A nanobody on the strands and loops of ADP-ribose pyrophosphatase

The surface covered here belongs to ADP-ribose pyrophosphatase from Dehalococcoides, in a sequence that may be only one domain of the protein. It is a mixed patch. Neighbouring strands offer greasy side chains, tyrosines and both kinds of charge, while loops and the start of a helix add prolines, an exposed arginine and an acid. The binder is a nanobody, which reaches its target mostly through three variable loops, CDR1, CDR2 and CDR3.

Every structure and every outcome below is computed; nothing has been measured in a laboratory, so whether any of these designs really binds is unknown.

Target sequence: MVEKILSSHYIYCGNLVKLRKVTVELPSGKTAPRELVEHNPCVVVVALDTDGKLLMVKQYRLAAAQDMLELVAGSMDRGETPEESTRRELREEAGYKPNTLRRLGGFYSSPGFLTEYLYVLVATDLEYAPLTAEDTEDIEVFRYTPAEVKAMIANQQITDSKTLAGLMLYFSQTSG
Starting binder sequence: EVQLVESGGGLVQAGGSLRLSCVASGITSGLNPMAWYRQPPGNERDWVATIGLLSTDYADSVKGRFTVSRDNAKNTLYLQMNSLEPEDTATYYCWDMIRDIWGQGTLVTVSS

Co-folded model of the target and the binder:
């Protein structure tokens, strides 16, 4: 059932997110408040080397107050396609240019309040061709076999939602 | 199967206006986030505008002249193009960003 936006105003506009309060009309004709966070679309990258190992990164996440093991991911820049963003992010975070890309699908991270949609891509035929970015200085790169990754999922060693979702989409196609 | 069909292209004098439509057939849940792209003759495809769930964004070259909008009841995406310039000559495509499908394109020619 569609909710009709009656009014909207921004509470906060930052570089990464914008928070707004929205008044909607429900199908019943009643009004209700909504708190919504706007975030650019993102990409999540399942990158495989020639041995079939997955590239993963470890970085500190303030919101979780810990280092987290994740797939390569990042926000899309204005006007980028998911493929363009994937090439840039993989080069910045892991140092590799993918010569082959395939879309797996995508997902919303938390649609109850957040507009963030994430595309999931498989990246293969990796070529060392890094890009320098200031925000990637503290990112470590690791390579794991699919079996190792599945074990880490089962043992709660991967807790990042976009990483779990991307791996689920990947493993659901390759194990079938 | 979901399909996108653009229409509304044509020949227009510089300074004129056109309104493009992109009708999505075969959907039951309304429009996803959508974008307009264009391909000038002999050139690469360029981003024009995006309409997301809550917001719109435009390429700098069209900002202030083009407006993207949608009518969810009709499953239709629009691009209102004002103050057209010869550099706007291109085939215009709509893109369903979630389903990853493109329309066939509609040609816009702006004469000087």
């Amino acid at each position: 059932m569609v909710e009709k936006i009656l009014s909207s105003h921004y509470i906060y506009c930052g570089n990464l997110v914008k928070l707004r309060k929205v008044t909607v009309e429900l199908p019943s004709g009643k009004t209700a408040p909504r708190e919504l966070v706007e975030h650019n679309p993102c990409v999540v990258v399942v990158a495989l080397d020639t041995d079939g190992k997955l590239l993963m990164v470890k970085q500190y996440r303030l919101a979780a107050a810990q280092d987290m093991l994740e797939l390569v991911a990042g926000s899309m820049d204005r006007g980028e396609t998911p493929e363009e963003s994937t090439r840039r992010e993989l080069r910045e975070e892991a140092g590799y240019k993918p010569n082959t890309l395939r879309r797996l699908g995508g997902f919303y991270s938390s649609p109850g309040f957040l507009t963030e949609y994430l595309y999931v891509l498989v990246a293969t035929d990796l070529e060392y061709a890094p890009l320098t970015a200031e925000d990637t200085e503290d990112i470590e790169v690791f390579r794991y076999t699919p079996a190792e990754v599945k074990a880490m999922i089962a043992n709660q060693q991967i807790t990042d939602s976009k990483t779990l979702a991307g791996l689920m989409l990947y493993f659901s196609q390759t194990s079938g | 199967e979901v399909q996108l069909v653009e229409s509304g292209g044509g020949l227009v004098q510089a300074g004129g206006s056109l309104r493009l439509s992109c009708v999505a057939s075969g959907i039951t849940s309304g429009l996803n986030p959508m974008a307009w792209y264009r391909q000038p003759p002999g050139n690469e495809r360029d981003w024009v505008a995006t309409i997301g769930l809550l917001s719109t964004d435009y390429a700098d070259s069209v900002k202030g002249r083009f407006t993207v909008s949608r009518d969810n009841a009709k499953n239709t995406l629009y691009l209102q193009m004002n103050s057209l310039e010869p550099e706007d000559t291109a085939t215009y495509y709509c893109w369903d960003m979630i389903r990853d499908i493109w329309g066939q394109g509609t040609l816009v020619t702006v004469s000087s």

Residues are counted straight along each chain, not by an antibody numbering scheme. In the starting model, the binder's Asp57 and Asp60 form salt bridges with the target's Arg78, Trp95 rests on Pro82, Ile98 on Tyr117, and Asp100 pairs with Arg103. Each variant below changes the working design, meaning the best one so far by prediction.

What might happen with leucine in place of Gly52? This CDR2 glycine has no steady contact with the target, and its neighbour Leu54 lies against Arg20, Leu36 and Glu38.

Result: the edit is predicted to boost binding, and it joins the working design. Leu52 itself only grazes the stretch from Glu38 to Pro41. Around it, Leu53 now packs on Leu36, and Leu54 reaches Ile5 while its backbone hydrogen bond moves from Arg20 to Glu38. The added greasy surface probably helps the loop settle.

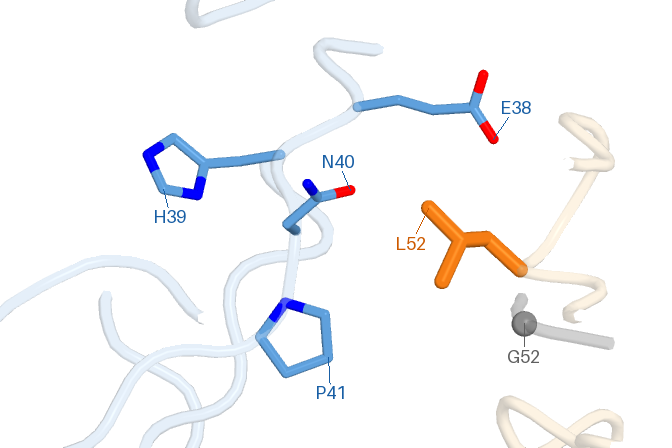
Leucine in place of Gly52, near the target's Glu38, His39, Asn40 and Pro41, with the old side chain gray, the new one orange and the target's residues blue. Here and below, any dashes link polar atoms that lie close in one sampled model; some don't hold up in repeat predictions, and the text doesn't count them.

Now take three edits together: phenylalanine in place of Leu53, isoleucine in place of Asp57 and asparagine in place of Ile98. Leu53 packs on Ile5 and Leu36, Asp57 holds a salt bridge with Arg78, and Ile98, in CDR3, lies on Tyr117. Can the interface absorb all three?

Result: predicted affinity falls sharply, and the working design stays as it was. The model offers no dependable arrangement to read. Losing the negative charge opposite Arg78 may contribute, but the three edits cannot be separated.

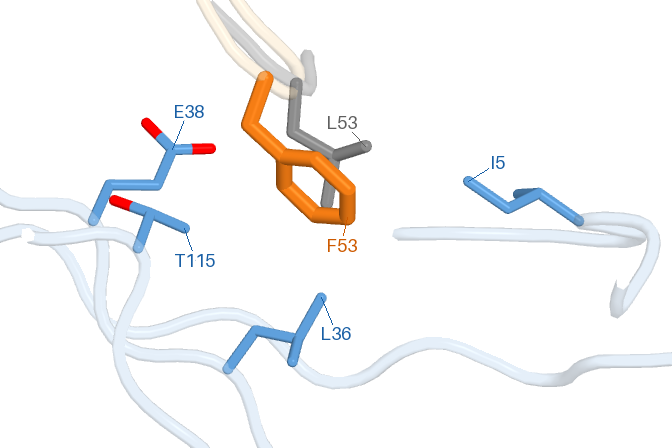
Phenylalanine in place of Leu53, with the target's Ile5, Leu36, Glu38 and Thr115.

Suppose CDR2 alone takes three edits: valine in place of Leu53, histidine in place of Leu54 and phenylalanine in place of Asp57. Leu53 touches Ile5 and Leu36; Leu54 packs on Ile5 and Arg20, with a backbone hydrogen bond to Glu38; Asp57 pairs with Arg78. Does the loop keep its grip?

Result: the variant is expected to reduce affinity by a wide margin, and it is dropped. Its pose is too uncertain for contacts to be assigned. Phenylalanine cannot replace the salt bridge to Arg78, which is one possible cause among three.

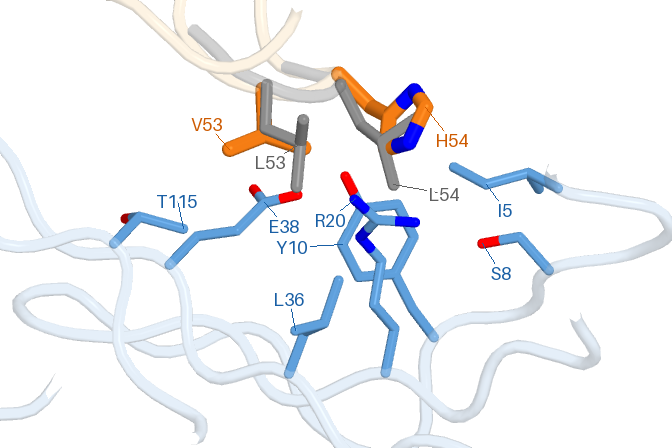
Histidine in place of Leu54 and valine in place of Leu53, with Ile5, Ser8, Tyr10, Arg20, Leu36, Glu38 and Thr115 of the target.

What of tyrosine in place of Leu53, leucine in place of Ser55 and glycine in place of Asp100? Leu53 sits on Ile5 and Leu36. Ser55 hydrogen-bonds to Tyr10, Arg20 and Glu38, and its backbone also bonds to Glu38. Asp100, in CDR3, forms a salt bridge with Arg103.

Result: a large predicted loss, so the working design is kept. No reliable interface emerges from the model. Leucine's side chain cannot form hydrogen bonds and glycine has no charge to offer Arg103; either could matter, and the variant does not say which.

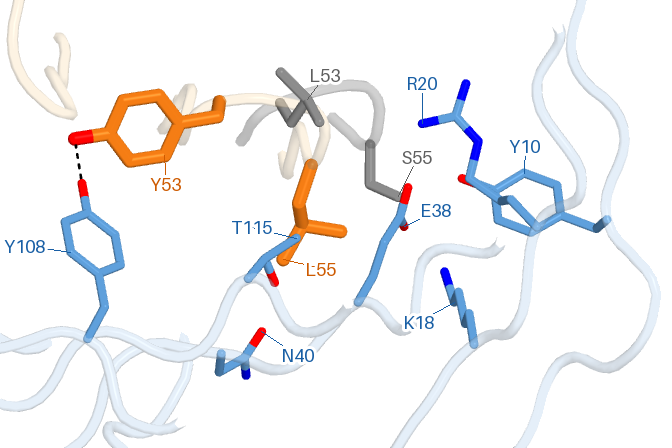
Tyrosine in place of Leu53 and leucine in place of Ser55, with the target's Tyr10, Lys18, Arg20, Glu38, Asn40, Tyr108 and Thr115.

Consider a quieter spot. Gly30 in CDR1 has no steady contact with the target. What does proline in place of Gly30 do?

Result: predicted affinity is essentially unchanged, and the edit is not carried forward. Proline finds no steady partner either, which fits the flat outcome.

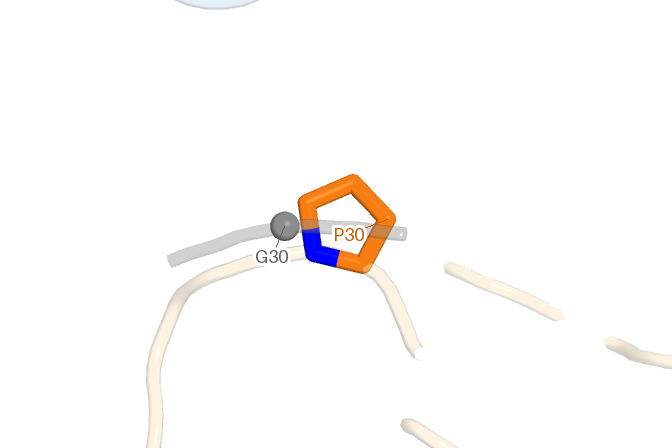
Proline in place of Gly30, where no target residue is close enough to be drawn.

Ser55 is small and sits among hydrogen-bonding partners: Tyr10, Arg20 and Glu38. With the acid Glu38 so near, what would arginine in place of Ser55 bring?

Result: the edit is predicted to diminish binding, and Ser55 stays. Arginine does gain a salt bridge with Glu38 and a hydrogen bond to Asn40, but it also lies near Lys18, another positive charge. Meanwhile Leu53 loses its packing on Ile5 and Leu36. The likely reason is that the long side chain disturbs a crowded spot.

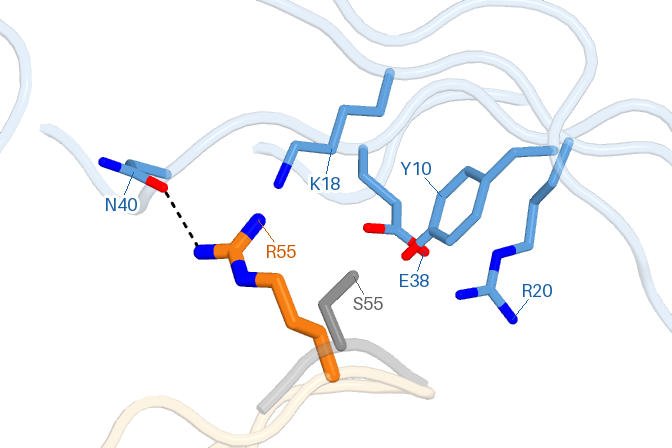
Arginine in place of Ser55, with the target's Tyr10, Lys18, Arg20, Glu38 and Asn40.

Leu53 packs on Ile5 and Leu36. Would a larger aromatic side chain do more there, with phenylalanine in place of Leu53 as the only edit?

Result: there is no real change in predicted affinity, and leucine is retained. Phenylalanine spreads over Ile5, Arg20, Val22, Leu36 and Glu38, yet the backbone hydrogen bonds from residues 54 and 55 to Glu38 disappear. The gain and the loss may roughly cancel.

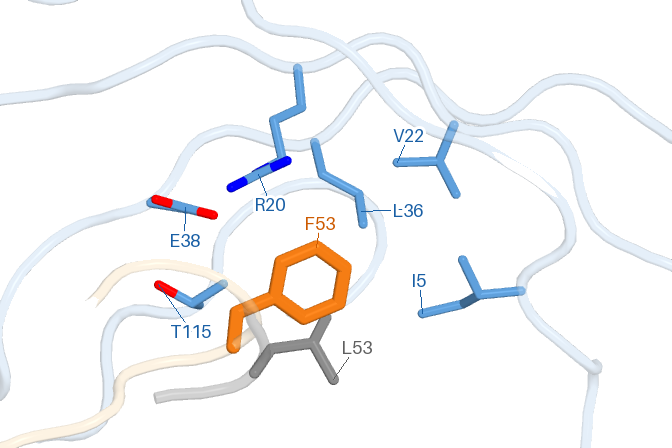
Phenylalanine in place of Leu53, with Ile5, Arg20, Val22, Leu36, Glu38 and Thr115 of the target.

Next, three edits spread over the three loops: proline in place of Gly30, isoleucine in place of Leu54 and tyrosine in place of Asp100. Gly30 touches nothing steadily, Leu54 packs on Ile5 and Arg20, and Asp100 pairs with Arg103. Is a tyrosine worth a lost salt bridge?

Result: the variant is expected to enhance affinity, and all three edits enter the working design. Ile54 keeps the contacts of Leu54. Tyr100 packs on Pro82, Glu83 and Arg103 and hydrogen-bonds to Glu83. That wider contact is a plausible source of the gain, though the edits at 54 and 100 are not tested apart.

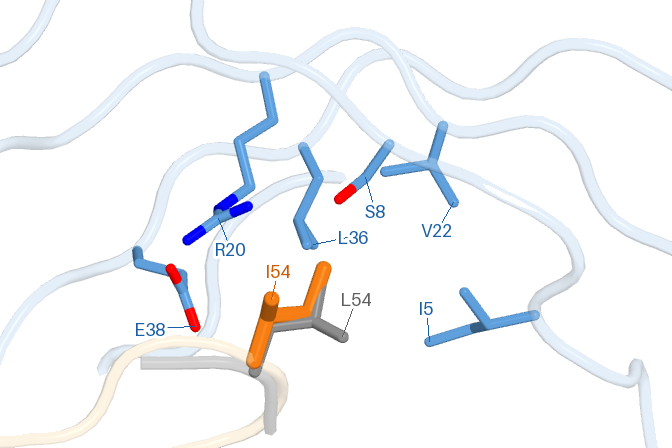
Isoleucine in place of Leu54, with the target's Ile5, Ser8, Arg20, Val22, Leu36 and Glu38.

Pro33, in CDR1, only just reaches the target's Pro41. What follows from leucine in place of Pro33?

Result: predicted affinity rises, and the edit is carried forward. Leu33 now packs properly on Pro41, and Pro30 comes to rest on Val2, although Leu53 gives up a backbone hydrogen bond to Glu38. A larger, flexible greasy side chain probably suits this nonpolar spot better.

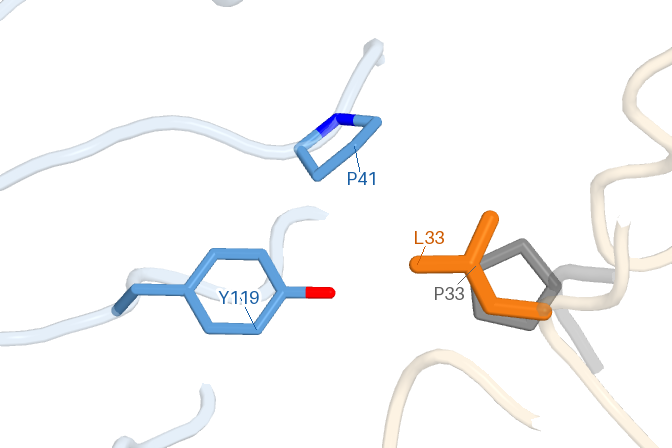
Leucine in place of Pro33, with Pro41 and Tyr119 of the target.

Here are three more edits: aspartate in place of Asn32, phenylalanine in place of Ile54 and aspartate in place of Tyr100. Asn32 hydrogen-bonds to Tyr108. Ile54 packs on Ile5, Arg20 and Leu36. Tyr100 packs on Pro82, Arg103 and Tyr119 and hydrogen-bonds to Glu83. Where does the balance fall?

Result: the variant is predicted to diminish binding, and none of it is kept. Asp32 loses the bond to Tyr108. Phe54 gains contact with Glu38 and Thr115. Asp100 regains a salt bridge with Arg103 but sits near Glu83, where like charges should repel. The share of each edit is unknown.

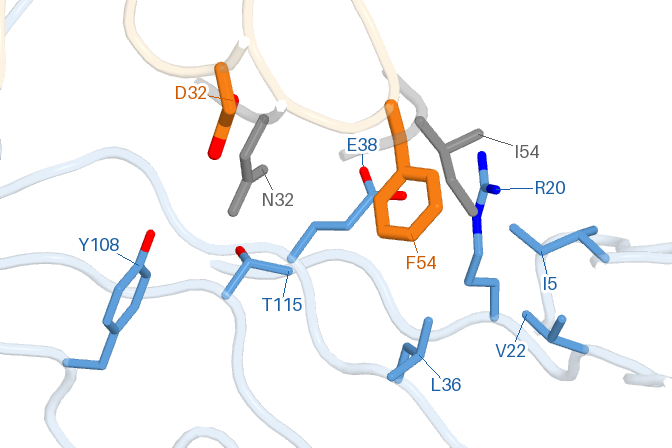
Phenylalanine in place of Ile54 and aspartate in place of Asn32, with the target's Ile5, Arg20, Val22, Leu36, Glu38, Tyr108 and Thr115.

How much do finer distinctions matter? This variant has isoleucine in place of Leu52, tryptophan in place of Asp57 and phenylalanine in place of Tyr100. Leu52 packs on Glu38, Asp57 pairs with Arg78, and Tyr100 combines packing with its hydrogen bond to Glu83.

Result: predicted affinity falls a long way, and the working design stands. The model settles on no trustworthy pose. Tryptophan cannot form the salt bridge and phenylalanine lacks the hydroxyl group, so both are candidates, but neither can be blamed alone.

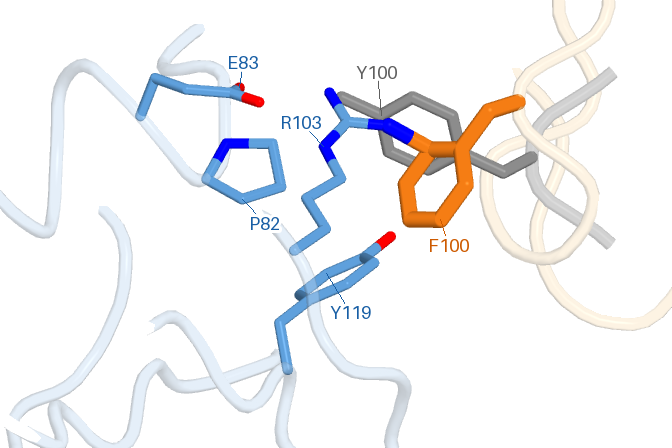
Phenylalanine in place of Tyr100, with Pro82, Glu83, Arg103 and Tyr119 of the target.

Trp95, in CDR3, packs on Pro82 at the start of a target helix. What does serine in place of Trp95 leave behind?

Result: the edit is expected to reduce affinity greatly, and tryptophan stays. Ser95 has no steady contact. Further off, Tyr37 loses its hydrogen bond to the backbone of Gly79, and residues 54 and 55 lose their backbone bonds to Glu38. The likely cause is the loss of a broad aromatic surface against Pro82.

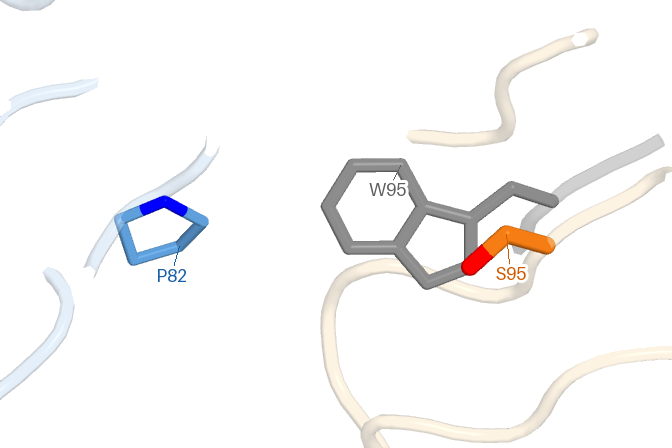
Serine in place of Trp95, with the target's Pro82.

Met97 meets the target through its backbone, which hydrogen-bonds to Tyr119. If the backbone does the work, is arginine in place of Met97 harmless?

Result: a steep drop in predicted affinity, and the edit is rejected. The backbone bond survives and Arg97 packs on Pro41, but Leu33 loses its place on Pro41 and Pro30 leaves Val2. The long, charged side chain probably displaces the greasy contact already there.

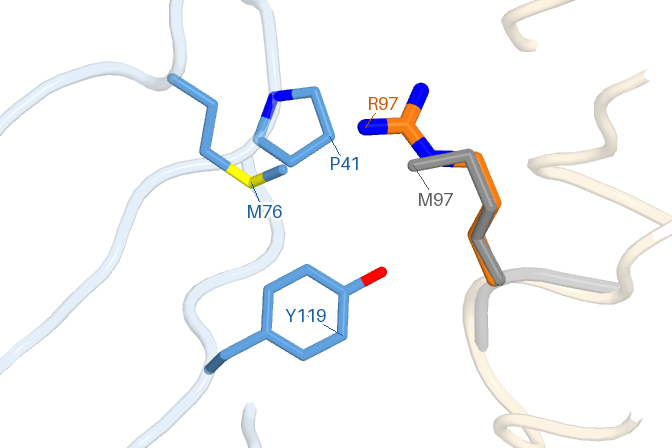
Arginine in place of Met97, with Pro41, Met76 and Tyr119 of the target.

In the working design Leu53 packs on Ile5, Leu36 and Thr115. Isoleucine has the same number of atoms and is just as greasy. Is isoleucine in place of Leu53 an even trade?

Result: predicted affinity falls heavily, so leucine remains. Ile53 keeps only Thr115. Leu52 gains Pro41 and Ile54 gains Glu38, but Ile54 loses its backbone bond to Glu38, Ser55 its bond to Tyr10, and Pro30 its contact with Val2. Shape seems to matter here, since isoleucine branches closer to the backbone.

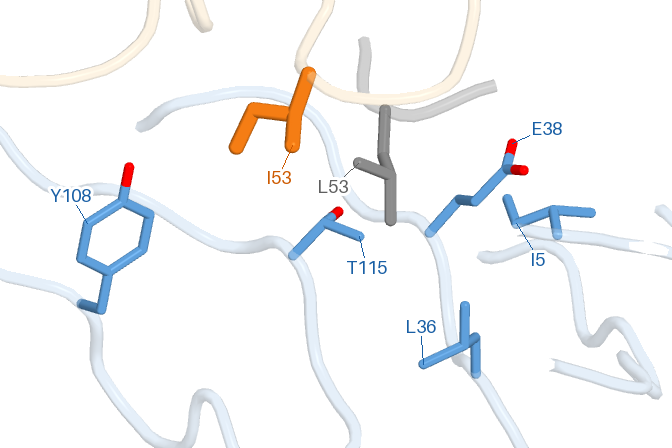
Isoleucine in place of Leu53, with the target's Ile5, Leu36, Glu38, Tyr108 and Thr115.

Phenylalanine in place of Leu53 returns, now with Pro30, Leu33, Ile54 and Tyr100 around it. Leu53 still touches Ile5, Leu36 and Thr115. Does the new setting alter the answer?

Result: this time the edit is predicted to diminish binding, and it is left out. Phe53 keeps all three contacts, but Pro30 loses Val2, and Ile54 loses both Leu36 and its backbone bond to Glu38. The bulkier ring may be crowding its neighbours.

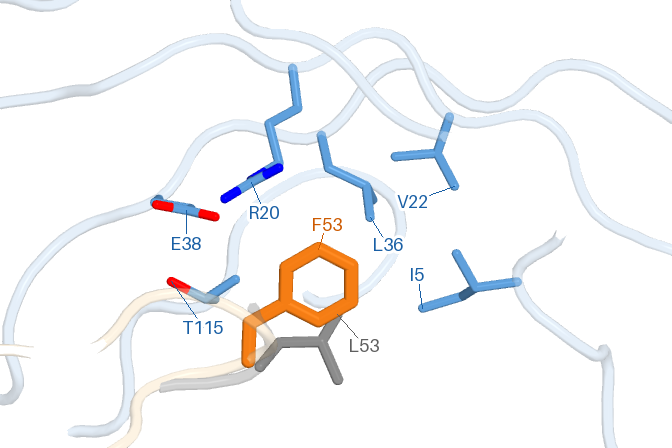
Phenylalanine in place of Leu53, with Ile5, Arg20, Val22, Leu36, Glu38 and Thr115 of the target.

What if two loops gain tryptophans? The edits are tryptophan in place of Pro30, tryptophan in place of Ile54 and serine in place of Met97. Pro30 rests on Val2, Ile54 packs on Ile5, Arg20 and Leu36, and Met97 bonds to Tyr119 through its backbone.

Result: the variant is expected to reduce affinity severely, and the working design is unchanged. With no dependable pose, the contacts do not explain why. Tryptophan's bulk at position 54 is one suspect among three.

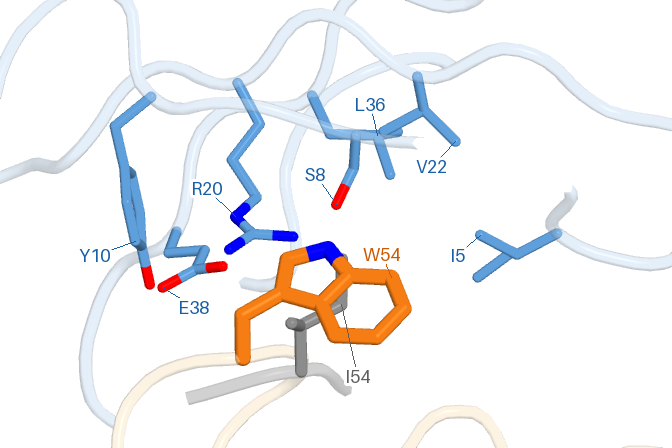
Tryptophan in place of Ile54, with the target's Ile5, Ser8, Tyr10, Arg20, Val22, Leu36 and Glu38.

Now polar side chains enter CDR2: asparagine in place of Ile54 and asparagine in place of Ser55, with leucine in place of Met97. Ile54 packs on Ile5, Arg20 and Leu36, Ser55 hydrogen-bonds to Tyr10, Arg20 and Glu38, and Met97 offers its backbone to Tyr119. Does the extra polarity pay?

Result: predicted affinity drops far below that of the working design, which is kept. Again no interface can be read with confidence. Asparagine is a poor match for the greasy contacts of Ile54, but the blame cannot be divided.

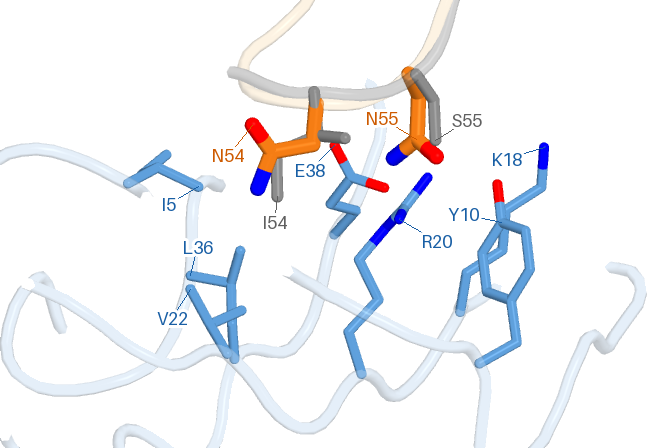
Asparagine in place of Ile54 and of Ser55, laid onto the earlier design's pose, with the target's Ile5, Tyr10, Lys18, Arg20, Val22, Leu36 and Glu38.

Trp95 packs on Pro82. Is a greasy side chain enough there, with isoleucine in place of Trp95?

Result: predicted affinity falls, though less than with serine, and Trp95 stays. Ile95 makes no steady contact, and Tyr100 loses its hydrogen bond to Glu83. Greasiness alone appears insufficient; the breadth of the aromatic ring probably counts.

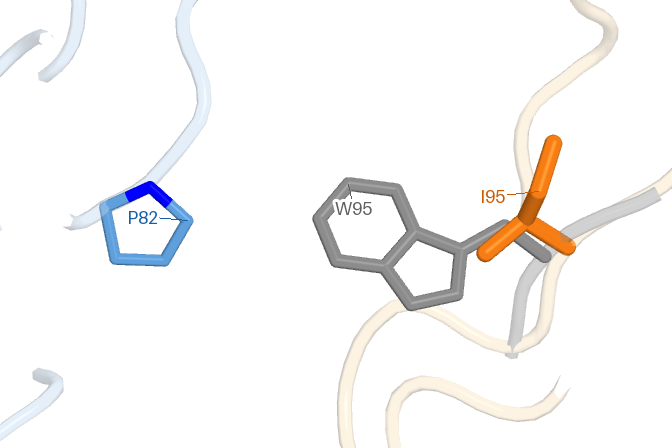
Isoleucine in place of Trp95, with Pro82 of the target.

The best design overall is therefore the one carrying Pro30, Leu33, Leu52, Ile54 and Tyr100. It is predicted to bind far better than the start, though the model is only moderately sure of its interface.

Final binder sequence: EVQLVESGGGLVQAGGSLRLSCVASGITSPLNLMAWYRQPPGNERDWVATILLISTDYADSVKGRFTVSRDNAKNTLYLQMNSLEPEDTATYYCWDMIRYIWGQGTLVTVSS

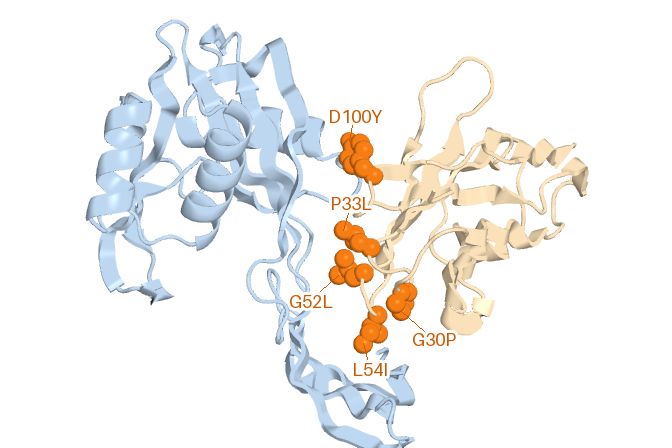
The whole final complex, with the target pale blue, the binder pale orange and the side chains that differ from the start shown as orange spheres.

What does this target want from a binder? The predictions favor a broad aromatic side chain at 95, against Pro82: serine and isoleucine each lose when tried alone. They favor leucine at 53, over Ile5 and Leu36. Isoleucine alone loses heavily there, and phenylalanine is neutral in one setting and harmful in another. Leucine also helps at 52 and at 33, where it packs on Pro41.

At 55, the small, hydrogen-bonding serine suits Tyr10, Arg20 and Glu38, and arginine alone does worse. At 97, the backbone bond to Tyr119 is not the whole story, because arginine keeps it and still loses badly. Isoleucine at 54 and tyrosine at 100 arrived together in a better design, so they share the credit. Proline at 30, added with them, was neutral alone.

An acid at 57 appears valuable opposite Arg78. All three variants that remove it fail heavily, but always alongside other edits. Asp60 makes a similar salt bridge and is never tested.

The things to avoid, then, are long charged side chains at 55 and 97, a shrunken or non-aromatic residue at 95, and extra bulk or a changed shape at 53. An acid at 100 calls for caution, since it sits close to Glu83 even as it pairs with Arg103.